# Mutations in an antibody Fv against a bacterial Fic-like C-terminal domain protein

Target sequence: MTGKFAGEIYKLLRGLAKCSLTGTEAQAALALKGQANFKDRYLGPALKAGLVEMTIPDKPRSSKQKYRLPEKGRKVLDGIKGDGE

Starting Fv: VH: QVQLKESGPGILQPSQTLSLTCSFSGFSLDTIPGDRSWIRQPSGKGLEWLAHIFVFGLKLYNPSLKSRLKISKDTSNNQVFLKITSVDTADTATYYCVQGGRGYWGQGTSVTVSS VL: DIVLTQSPGSLAVSLGQRATISCRASESLYDDGDNYLHWYQQKPGQPPKLLIYRASKRASGIPDRFSGSGSRTDFTLTINPVEADDVATYYCQQVYSDQYTFGAGTKLEIK

Backbone model:
């Protein structure tokens, strides 16, 4: 059964499945408090695991940076549908 | 059908590293999502969560033990591992592997740290 | 960390009667419509078995005489009617924080 933390990653992946989001938009979709908590606990690990990717990877601190869902992230999201049984 | 089985050393000495393996069948770590946890229980006592590895690779640790714990996985062999360094008698317990999505628990493996 | 306090530590209930087990959390477990608390049953010599997830949802194969209720910090597992097969220790677990803690357990006996 999914804990709150896994549920937040799941929400992040679902939010990105439809379109690219800025870091601020992604954080708002999760209703999380504190930017450090969002970046350190959710976005950073998701990027490292290849579940989320930058749209401008060669300029990681760009003010135009957005995040999107690559193939690996889509596969994980599709597989999560069976996790509640 | 899903089956989980823990294996470990049975008995070890204080200061050694406890290595545990959870083997499972009926699904793949990469294609069947779900949390994987290690939980322990000393004889006649309650349940203590140790560590968790998410399907997406992030790891959580019980903070009272986290400097001694390492969880990892090997998807090609359908295995999840837990190491506990510098064991002492307080680490004597039955150790369970749990697949979180459907609440599947292994039967447990008994570990005794003898003085 | 989040402390879960179960009460009572043990109780004895007649067959056919109602058993009520409480779990109180030191912090709210509620977020976005869900309460991140689970209930487990453990019989001697067996691994725990998931009964209720997210406070009120029955796990697959669990009969409806097991029900969970409560929100935020106060949670209840109800067994009604109690049957002989229900002799076990019952644990609550929170998965709200990044350290998944358990209550100390409640032992149910038939009187």
């Amino acid at each position: 059964m999914t804990g709150k933390f896994a549920g937040e990653i799941y929400k992040l992946l679902r939010g990105l499945a439809k379109c690219s989001l800025t870091g601020t938009e992604a954080q708002a979709a999760l209703a999380l408090k504190g930017q450090a908590n969002f970046k350190d606990r959710y976005l950073g690990p998701a990027l490292k695991a290849g579940l989320v990717e930058m749209t401008i990877p060669d300029k990681p601190r760009s003010s135009k940076q957005k995040y999107r869902l690559p193939e690996k992230g889509r596969k994980v999201l599709d597989g999560i549908k069976g996790d509640g049984e | 059908q899903v089956q989980l089985k823990e294996s470990g050393p049975g008995i070890l000495q204080p200061s050694q590293t406890l290595s545990l393996t959870c083997s499972f069948s009926g699904f793949s770590l990469d294609t069947i999502p779900g949390d994987r946890s290690w939980i322990r229980q000393p004889s006649g006592k309650g349940l203590e969560w140790l560590a968790h590895i998410f399907v997406f690779g992030l790891k959580l640790y019980n903070p009272s033990l986290k400097s001694r714990l390492k969880i990892s996985k090997d998807t090609s062999n359908n295995q999840v591992f837990l190491k506990i360094t510098s064991v002492d008698t307080a680490d004597t317990a039955t150790y369970y592997c749990v697949q979180g999505g459907r609440g599947y628990w292994g039967q447990g493996t008994s570990v005794t740290v003898s003085s | 960390d989040i402390v879960l306090t179960q009460s009572p530590g043990s109780l004895a209930v007649s067959l056919g009667q109602r058993a009520t087990i409480s779990c109180r959390a030191s912090e709210s477990l509620y977020d976005d419509g869900d309460n991140y608390l689970h209930w487990y049953q453990q019989k001697p010599g067996q691994p725990p078995k998931l009964l209720i997830y997210r406070a009120s949802k029955r796990a697959s194969g669990i009969p409806d005489r097991f029900s969970g209720s409560g929100s935020r910090t106060d949670f209840t597992l109800t067994i009604n009617p109690v049957e002989a097969d229900d002799v076990a220790t019952y644990y609550c677990q929170q998965v709200y924080s990044d350290q998944y803690t358990f209550g100390a357990g409640t032992k149910l006996e038939i009187k």

The target was a bacterial "filamentation induced by cAMP protein Fic-like C-terminal domain-containing protein", or possibly one domain of it. The site comprised the N-terminal M1, T2 and G3, the helix from K4 to K11, helical P45, A46 and A49, loop residue L51, and a helical face running from K72 to D83.

All structures, and all gains or losses in binding, were computed rather than measured. Each mutant was made from the best design so far, called the baseline, and compared with it. Numbering is sequential along each chain. Antibody residues are marked heavy-chain or light-chain, and unmarked residues belong to the target.

Mutant 1. Heavy-chain L58I (CDR-H2) and light-chain V95E (CDR-L3) were made in the starting Fv, which had no reliable pose from which to read contacts. Carrying both, the Fv was predicted to attach more firmly, and it became the baseline. Heavy-chain I58 rested against F5, I9, P45 and L51, while light-chain E95 lay against G3 and formed a backbone-to-backbone hydrogen bond with K4. Isoleucine plausibly suited that hydrophobic patch, but the effects of the two mutations could not be separated.

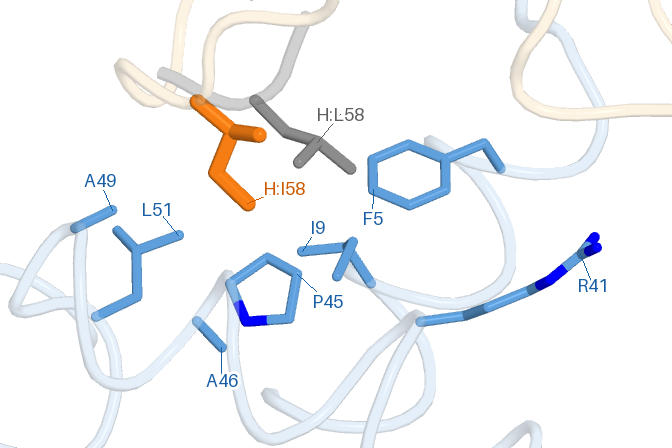
Heavy-chain L58I, with the old side chain gray, the new one orange, and target residues including F5, I9, P45 and L51 blue. Only one of the repeated predictions is pictured each time, with dashes for its possible hydrogen bonds; only those that persist from model to model count as bonds in the text.

Mutant 2. Heavy-chain F56Y and G100L were combined with light-chain E95D and Y96Q. Heavy-chain F56 had sat among A6, I9, Y10, L51 and V76, heavy-chain G100 had grazed M1, and the light-chain pair had met G3 and K4. Here the mutations sharply lowered predicted binding and were dropped. The Fv could no longer be placed reliably. An added hydroxyl may have suited the largely nonpolar pocket poorly, though any of the four could have contributed.

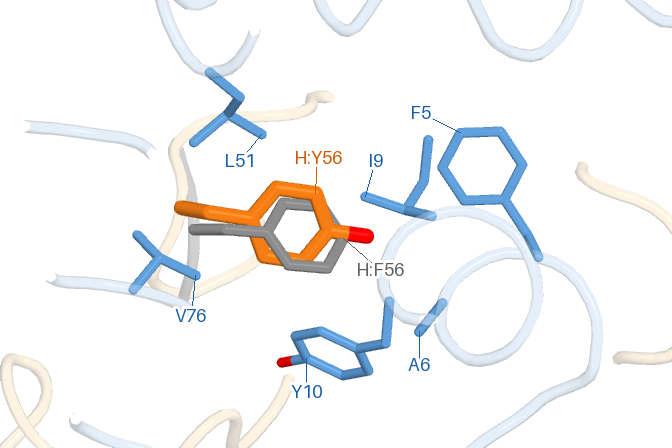
Heavy-chain F56Y, overlaid on the earlier pose, with target F5, A6, I9, Y10, L51 and V76.

Mutant 3. Heavy-chain V55T and light-chain D31S replaced a valine that brushed Y10 and an aspartate that lay against K4, near the like-charged E8. The modelled interface was about equal to the baseline's, and neither was kept. Heavy-chain T55 had no stable contact, and light-chain S31 still met K4. Light-chain D32 now formed a salt bridge with K11 but also approached E8, so one repulsion may simply have replaced another.

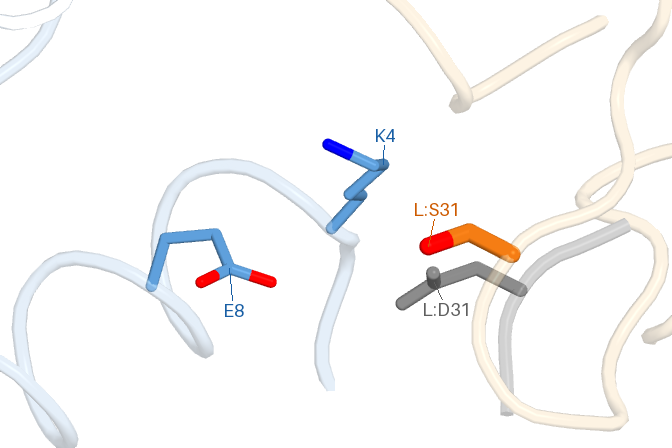
Light-chain D31S with target K4 and E8.

Mutant 4. Light-chain Y36F, Y53Q and Y96P changed three tyrosines around the target's N-terminus: the first had contacted G3 and K4, the second M1, and the third K4. With these mutations the Fv was expected to attach far less firmly, and the baseline stood. No dependable pose emerged. The tyrosines probably helped cradle this segment, although which mattered most was unresolved.

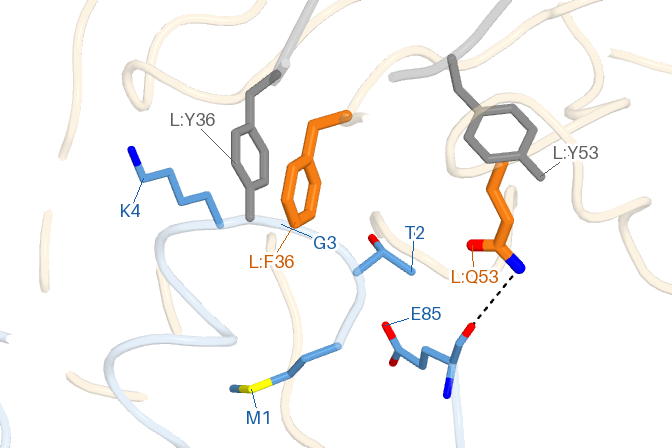
Light-chain Y36F and Y53Q with target M1, T2, G3 and K4.

Mutant 5. Heavy-chain G101S altered a CDR-H3 glycine that had no lasting target contact. This mutation raised predicted binding and was carried forward. The serine's backbone hydrogen-bonded to that of M1, while light-chain E95 lost its contact with G3. Since the bond did not use the side chain, serine may have helped by restricting a flexible loop to a suitable shape.

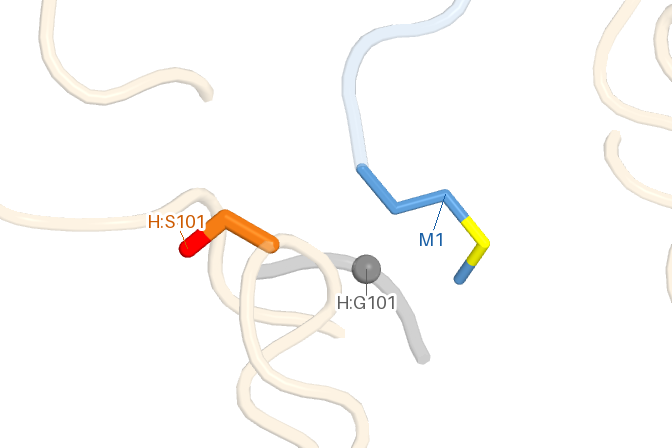
Heavy-chain G101S with target M1, the old binder overlaid on the new pose.

Mutant 6. Heavy-chain I32P (CDR-H1) and light-chain Q99S (CDR-L3) changed residues that had not consistently touched the target. The computed interface was worse than the baseline's, and the pair was set aside. Heavy-chain P32 reached G79, I80 and D83, heavy-chain F56 picked up F5, and light-chain S99 remained unengaged. These added contacts did not explain the loss.

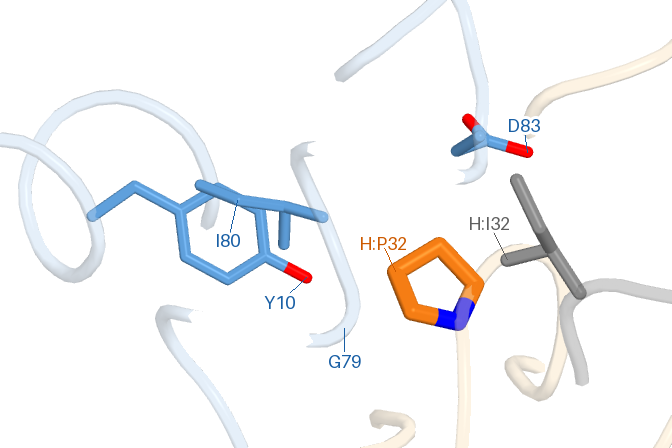
Heavy-chain I32P with target Y10, G79, I80 and D83.

Mutant 7. Heavy-chain F54N and F56W accompanied light-chain E95Q. Heavy-chain F54 had covered F5 and A6, heavy-chain F56 had filled its pocket, and light-chain E95 had bonded to the K4 backbone. Carrying all three, the Fv was predicted to hold far more weakly, so none was retained. It had no trustworthy pose. Asparagine likely gave up hydrophobic packing, and tryptophan may have been too bulky, but neither was tested alone.

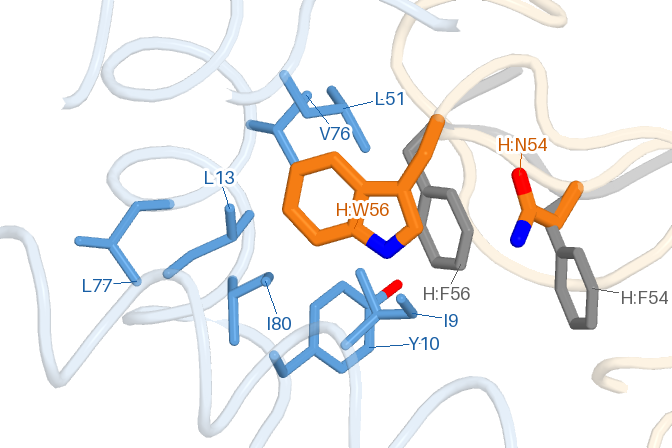
Heavy-chain F56W and F54N, overlaid on the earlier pose, with target residues including I9, Y10, L51 and V76.

Mutant 8. Light-chain K57N and D98T replaced a CDR-L2 lysine without a regular partner and a CDR-L3 aspartate that skimmed R41. Here predicted binding stayed roughly steady, and the baseline was unchanged. Light-chain N57 found no partner either, while light-chain T98 leaned on F5. Threonine's methyl group can suit an aromatic neighbour, but no net benefit appeared.

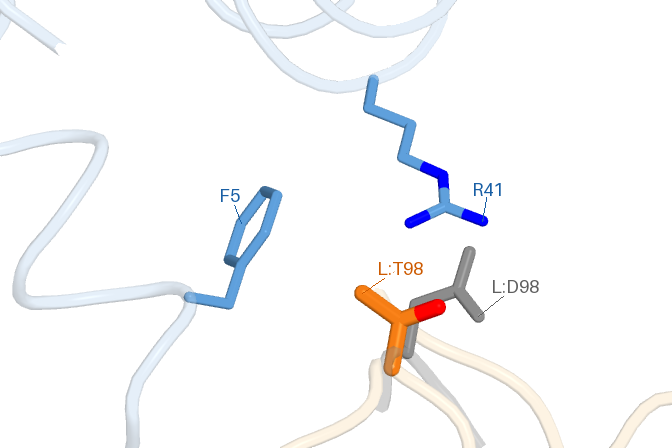
Light-chain D98T with target F5 and R41.

Mutant 9. Heavy-chain I32P and V55S were joined with light-chain D98T. The isoleucine had lacked stable contacts, while the valine and aspartate had only grazed Y10 and R41, respectively. The predicted interface was better than the baseline's, and all three were adopted. Light-chain T98 again met F5, but neither new heavy-chain residue settled against the target. That F5 contact had brought no gain in mutant 8, so a change in heavy-chain loop shape may have contributed.

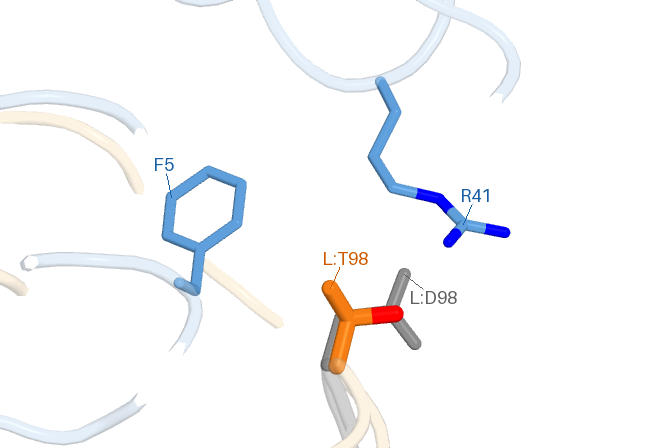
Light-chain D98T beside target F5 and R41.

Mutant 10. Heavy-chain G100I put a branched side chain at a CDR-H3 position then making no persistent contact. The Fv was expected to attach about as firmly as before, and the mutation was not kept. The isoleucine just reached M1, and light-chain E95 regained G3. The added bulk probably buried too little surface to matter.

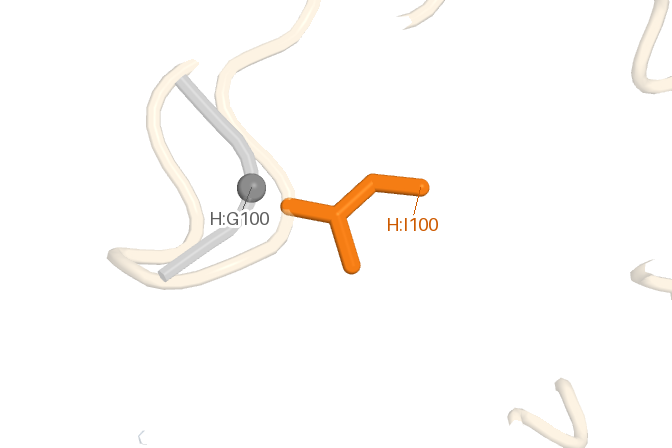
Heavy-chain G100I, with no target residue close enough to draw.

Mutant 11. Heavy-chain F56V and light-chain Y53F changed the ring lodged among A6, I9, Y10, L51 and V76 and the framework tyrosine on M1. Together they greatly lowered modelled binding and were discarded. Light-chain F53 still contacted M1, but heavy-chain V56 reached only L51 and V76. The likeliest cause was that valine was too short to span the pocket to the target's first helix.

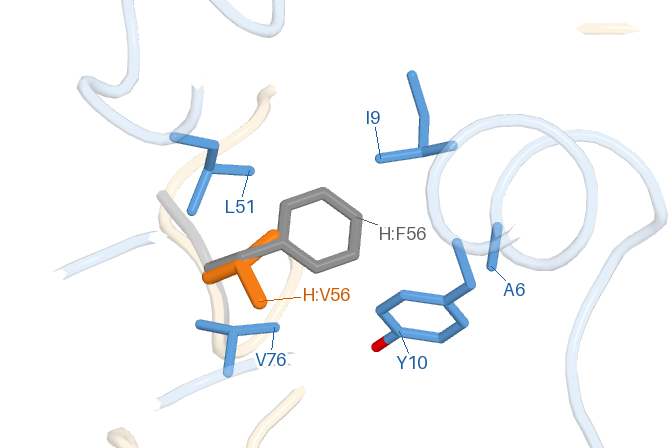
Heavy-chain F56V with target A6, I9, Y10, L51 and V76.

Mutant 12. Heavy-chain P33G, G57D, K59E and G100I were made together. Of the old residues, only heavy-chain G57 had a contact, a faint one with A49. The computed interface was better than the baseline's, and all four were carried forward. Heavy-chain D57 lay against K72 and formed a salt bridge with it, while the other three had no steady partners. Heavy-chain P32 also gained I80, and heavy-chain F56 gained F5. The charge pair at the edge of the hydrophobic patch was a plausible cause, though it was not isolated.

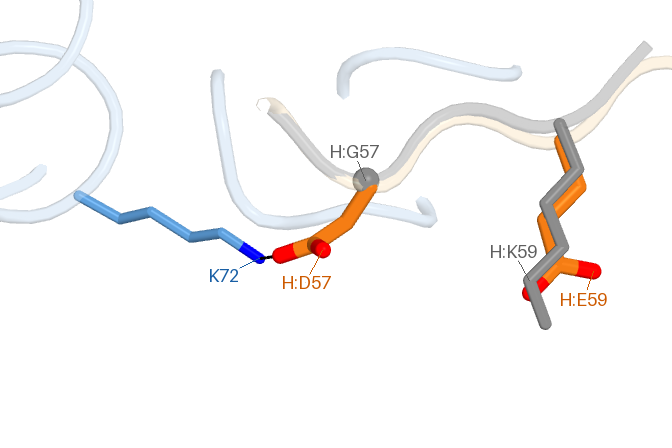
Heavy-chain G57D and K59E with target K72.

Mutant 13. Heavy-chain F56S and D57W and light-chain R54L replaced the pocket phenylalanine, the partner of K72, and an arginine hydrogen-bonded to the T2 backbone. Carrying these, the Fv was predicted to attach much less firmly, and the baseline stood. No credible pose remained. Removing a hydrophobic anchor, a charge pair and a hydrogen-bond donor at once probably left too little to orient the Fv.

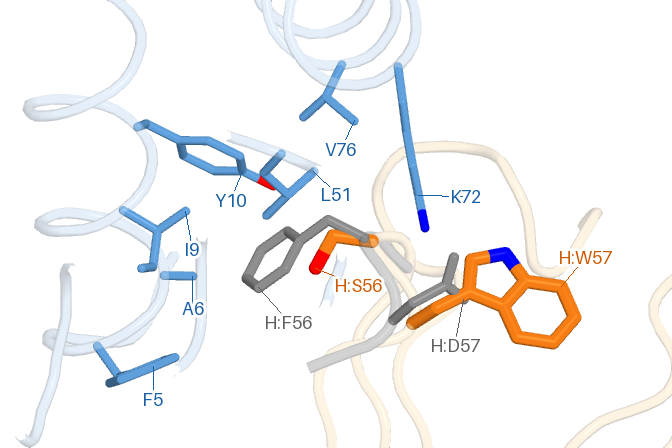
Heavy-chain F56S and D57W, overlaid on the earlier pose, with target residues including I9, Y10, L51, K72 and V76.

Mutant 14. Light-chain K57N was tried alone, at a lysine that still had no regular target contact. Here the mutation kept predicted binding about level and was not adopted. The asparagine was equally unengaged, although heavy-chain L60 now touched F5. The mutated position appeared to lie outside the interface, consistent with mutant 8.

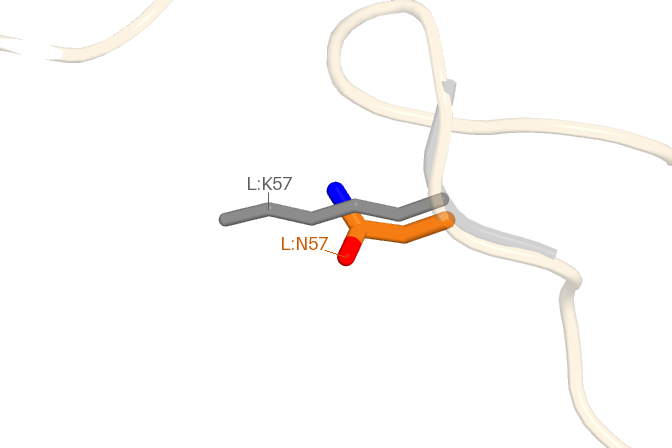
Light-chain K57N, with no target residue near enough to show.

Mutant 15. Heavy-chain S55D, F56I and I100P changed a serine that now brushed Y10, the pocket phenylalanine, and an isoleucine without stable contacts. The modelled interface was far worse than the baseline's, and the set was dropped. Heavy-chain I56 met M1, L51 and V76 but lost F5, A6, I9 and Y10, while heavy-chain D55 and P100 grazed M1 and T2, respectively. Among other shifts, heavy-chain P32 left I80 and heavy-chain K70 approached the like-charged K48. As with valine, a branched side chain seemed a poor substitute for the ring.

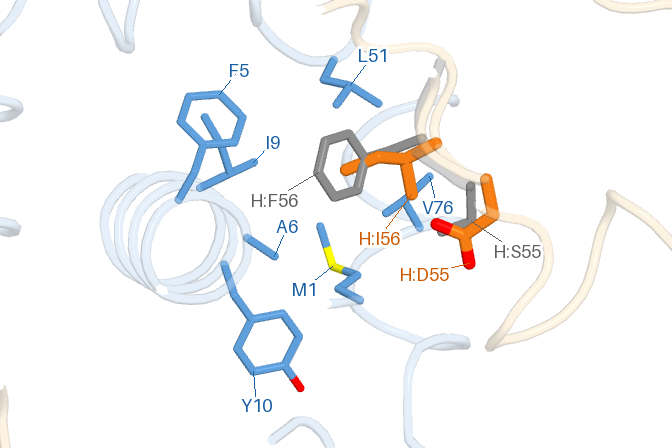
Heavy-chain F56I and S55D with target residues including M1, F5, I9, Y10, L51 and V76.

Mutant 16. Light-chain D34I removed a CDR-L1 charge that had no consistent target partner. The Fv was expected to attach with similar firmness, so the baseline remained. The isoleucine made no lasting contact, and F5 touched heavy-chain L60 instead of heavy-chain F56. A hydrophobic side chain presumably offered little with no target surface to cover.

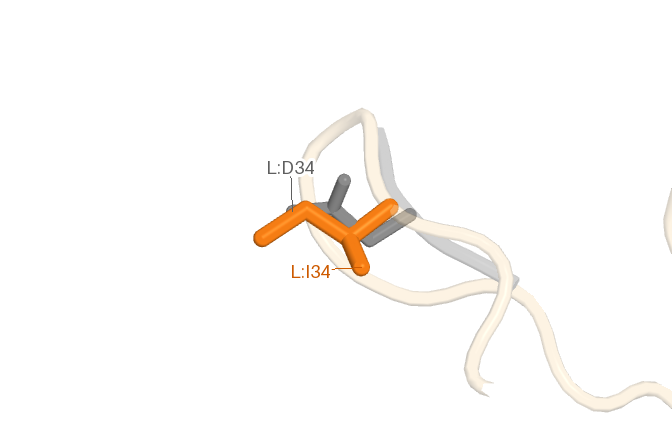
Light-chain D34I, with no target residue within drawing range.

Mutant 17. Heavy-chain P32I and R36M were combined with light-chain Q99S. Only the proline had engaged the target, at G79 and I80. Here computed binding held about steady, and none was kept. Heavy-chain I32 lay against Y10, I80 and D83, the other two stayed unengaged, and heavy-chain L60 reached F5. This edge of the site apparently accepted either nonpolar residue.

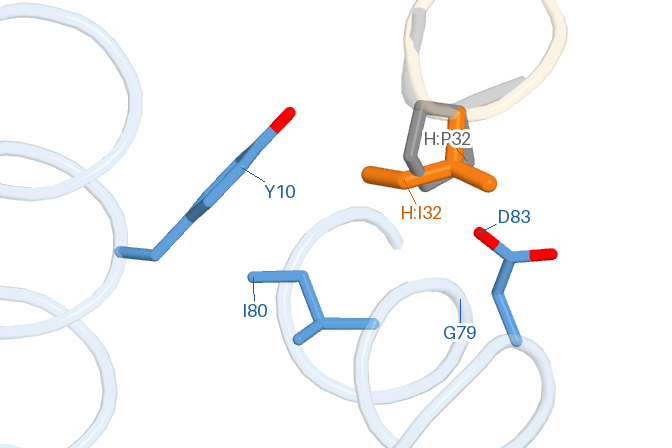
Heavy-chain P32I with target Y10, G79, I80 and D83.

Mutant 18. Heavy-chain P32T, F54M and S55V replaced the proline on G79 and I80, the ring on F5 and A6, and the serine skimming Y10. The predicted interface was far worse than the baseline's, and all three were discarded. Heavy-chain T32 had no stable contact, heavy-chain M54 retained F5 and A6, and heavy-chain V55 met I80. Heavy-chain F56 lost F5, although contacts appeared elsewhere, including light-chain L50 on M1. Flexible methionine may have supported the hydrophobic cluster less well than a ring, but the contacts did not settle the cause.

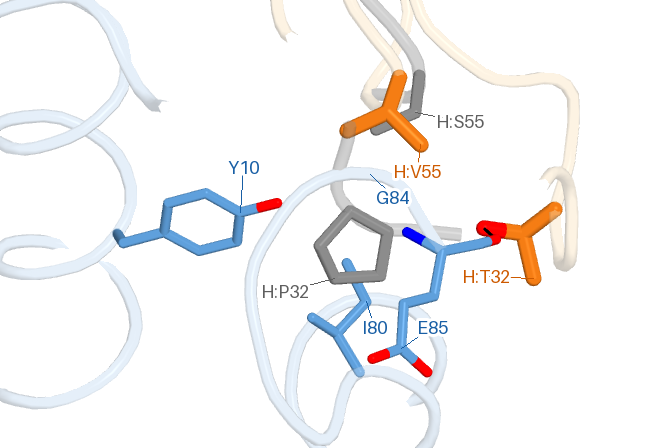
Heavy-chain P32T and S55V with target Y10, I80, G84 and E85, the old binder overlaid on the new pose.

The best design was mutant 12, which carried heavy-chain I32P, P33G, V55S, G57D, L58I, K59E, G100I and G101S, and light-chain V95E and D98T. Its predicted binding was far better than that of the starting Fv, and its interface was modelled with moderate confidence.

Final Fv: VH: QVQLKESGPGILQPSQTLSLTCSFSGFSLDTPGGDRSWIRQPSGKGLEWLAHIFSFDIELYNPSLKSRLKISKDTSNNQVFLKITSVDTADTATYYCVQISRGYWGQGTSVTVSS VL: DIVLTQSPGSLAVSLGQRATISCRASESLYDDGDNYLHWYQQKPGQPPKLLIYRASKRASGIPDRFSGSGSRTDFTLTINPVEADDVATYYCQQEYSTQYTFGAGTKLEIK

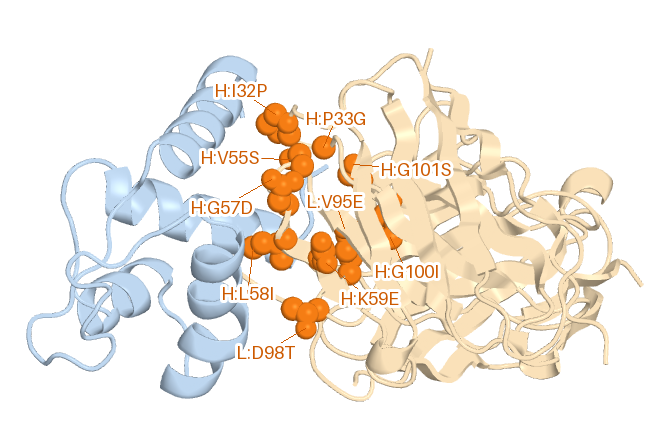
The final complex, with the target pale blue, the binder pale orange, and side chains that differ from the start as orange spheres.

The predictions favored a hydrophobic CDR-H2 against F5, A6, I9, Y10, P45, L51 and V76, with phenylalanines at heavy-chain 54 and 56 and isoleucine at heavy-chain 58. At its edges, the best design had an acidic heavy-chain 57 facing K72, a nonpolar heavy-chain 32 near I80, and light-chain T98 on F5. Along the target's N-terminus, the models favored serine at heavy-chain 101, the only gain traced to a single mutation. That segment was also held by aromatic rings at light-chain 36, 53 and 96, a hydrogen bond from light-chain R54, and light-chain E95 against G3.

Above all, the predictions argued against replacing heavy-chain F56. Every mutant with a smaller, larger or more polar residue there fared far worse, although each carried other mutations too. Mutants that replaced heavy-chain F54, or the three light-chain tyrosines together, did likewise, while lone mutations at light-chain 34 and 57 or heavy-chain 100 brought no predicted benefit.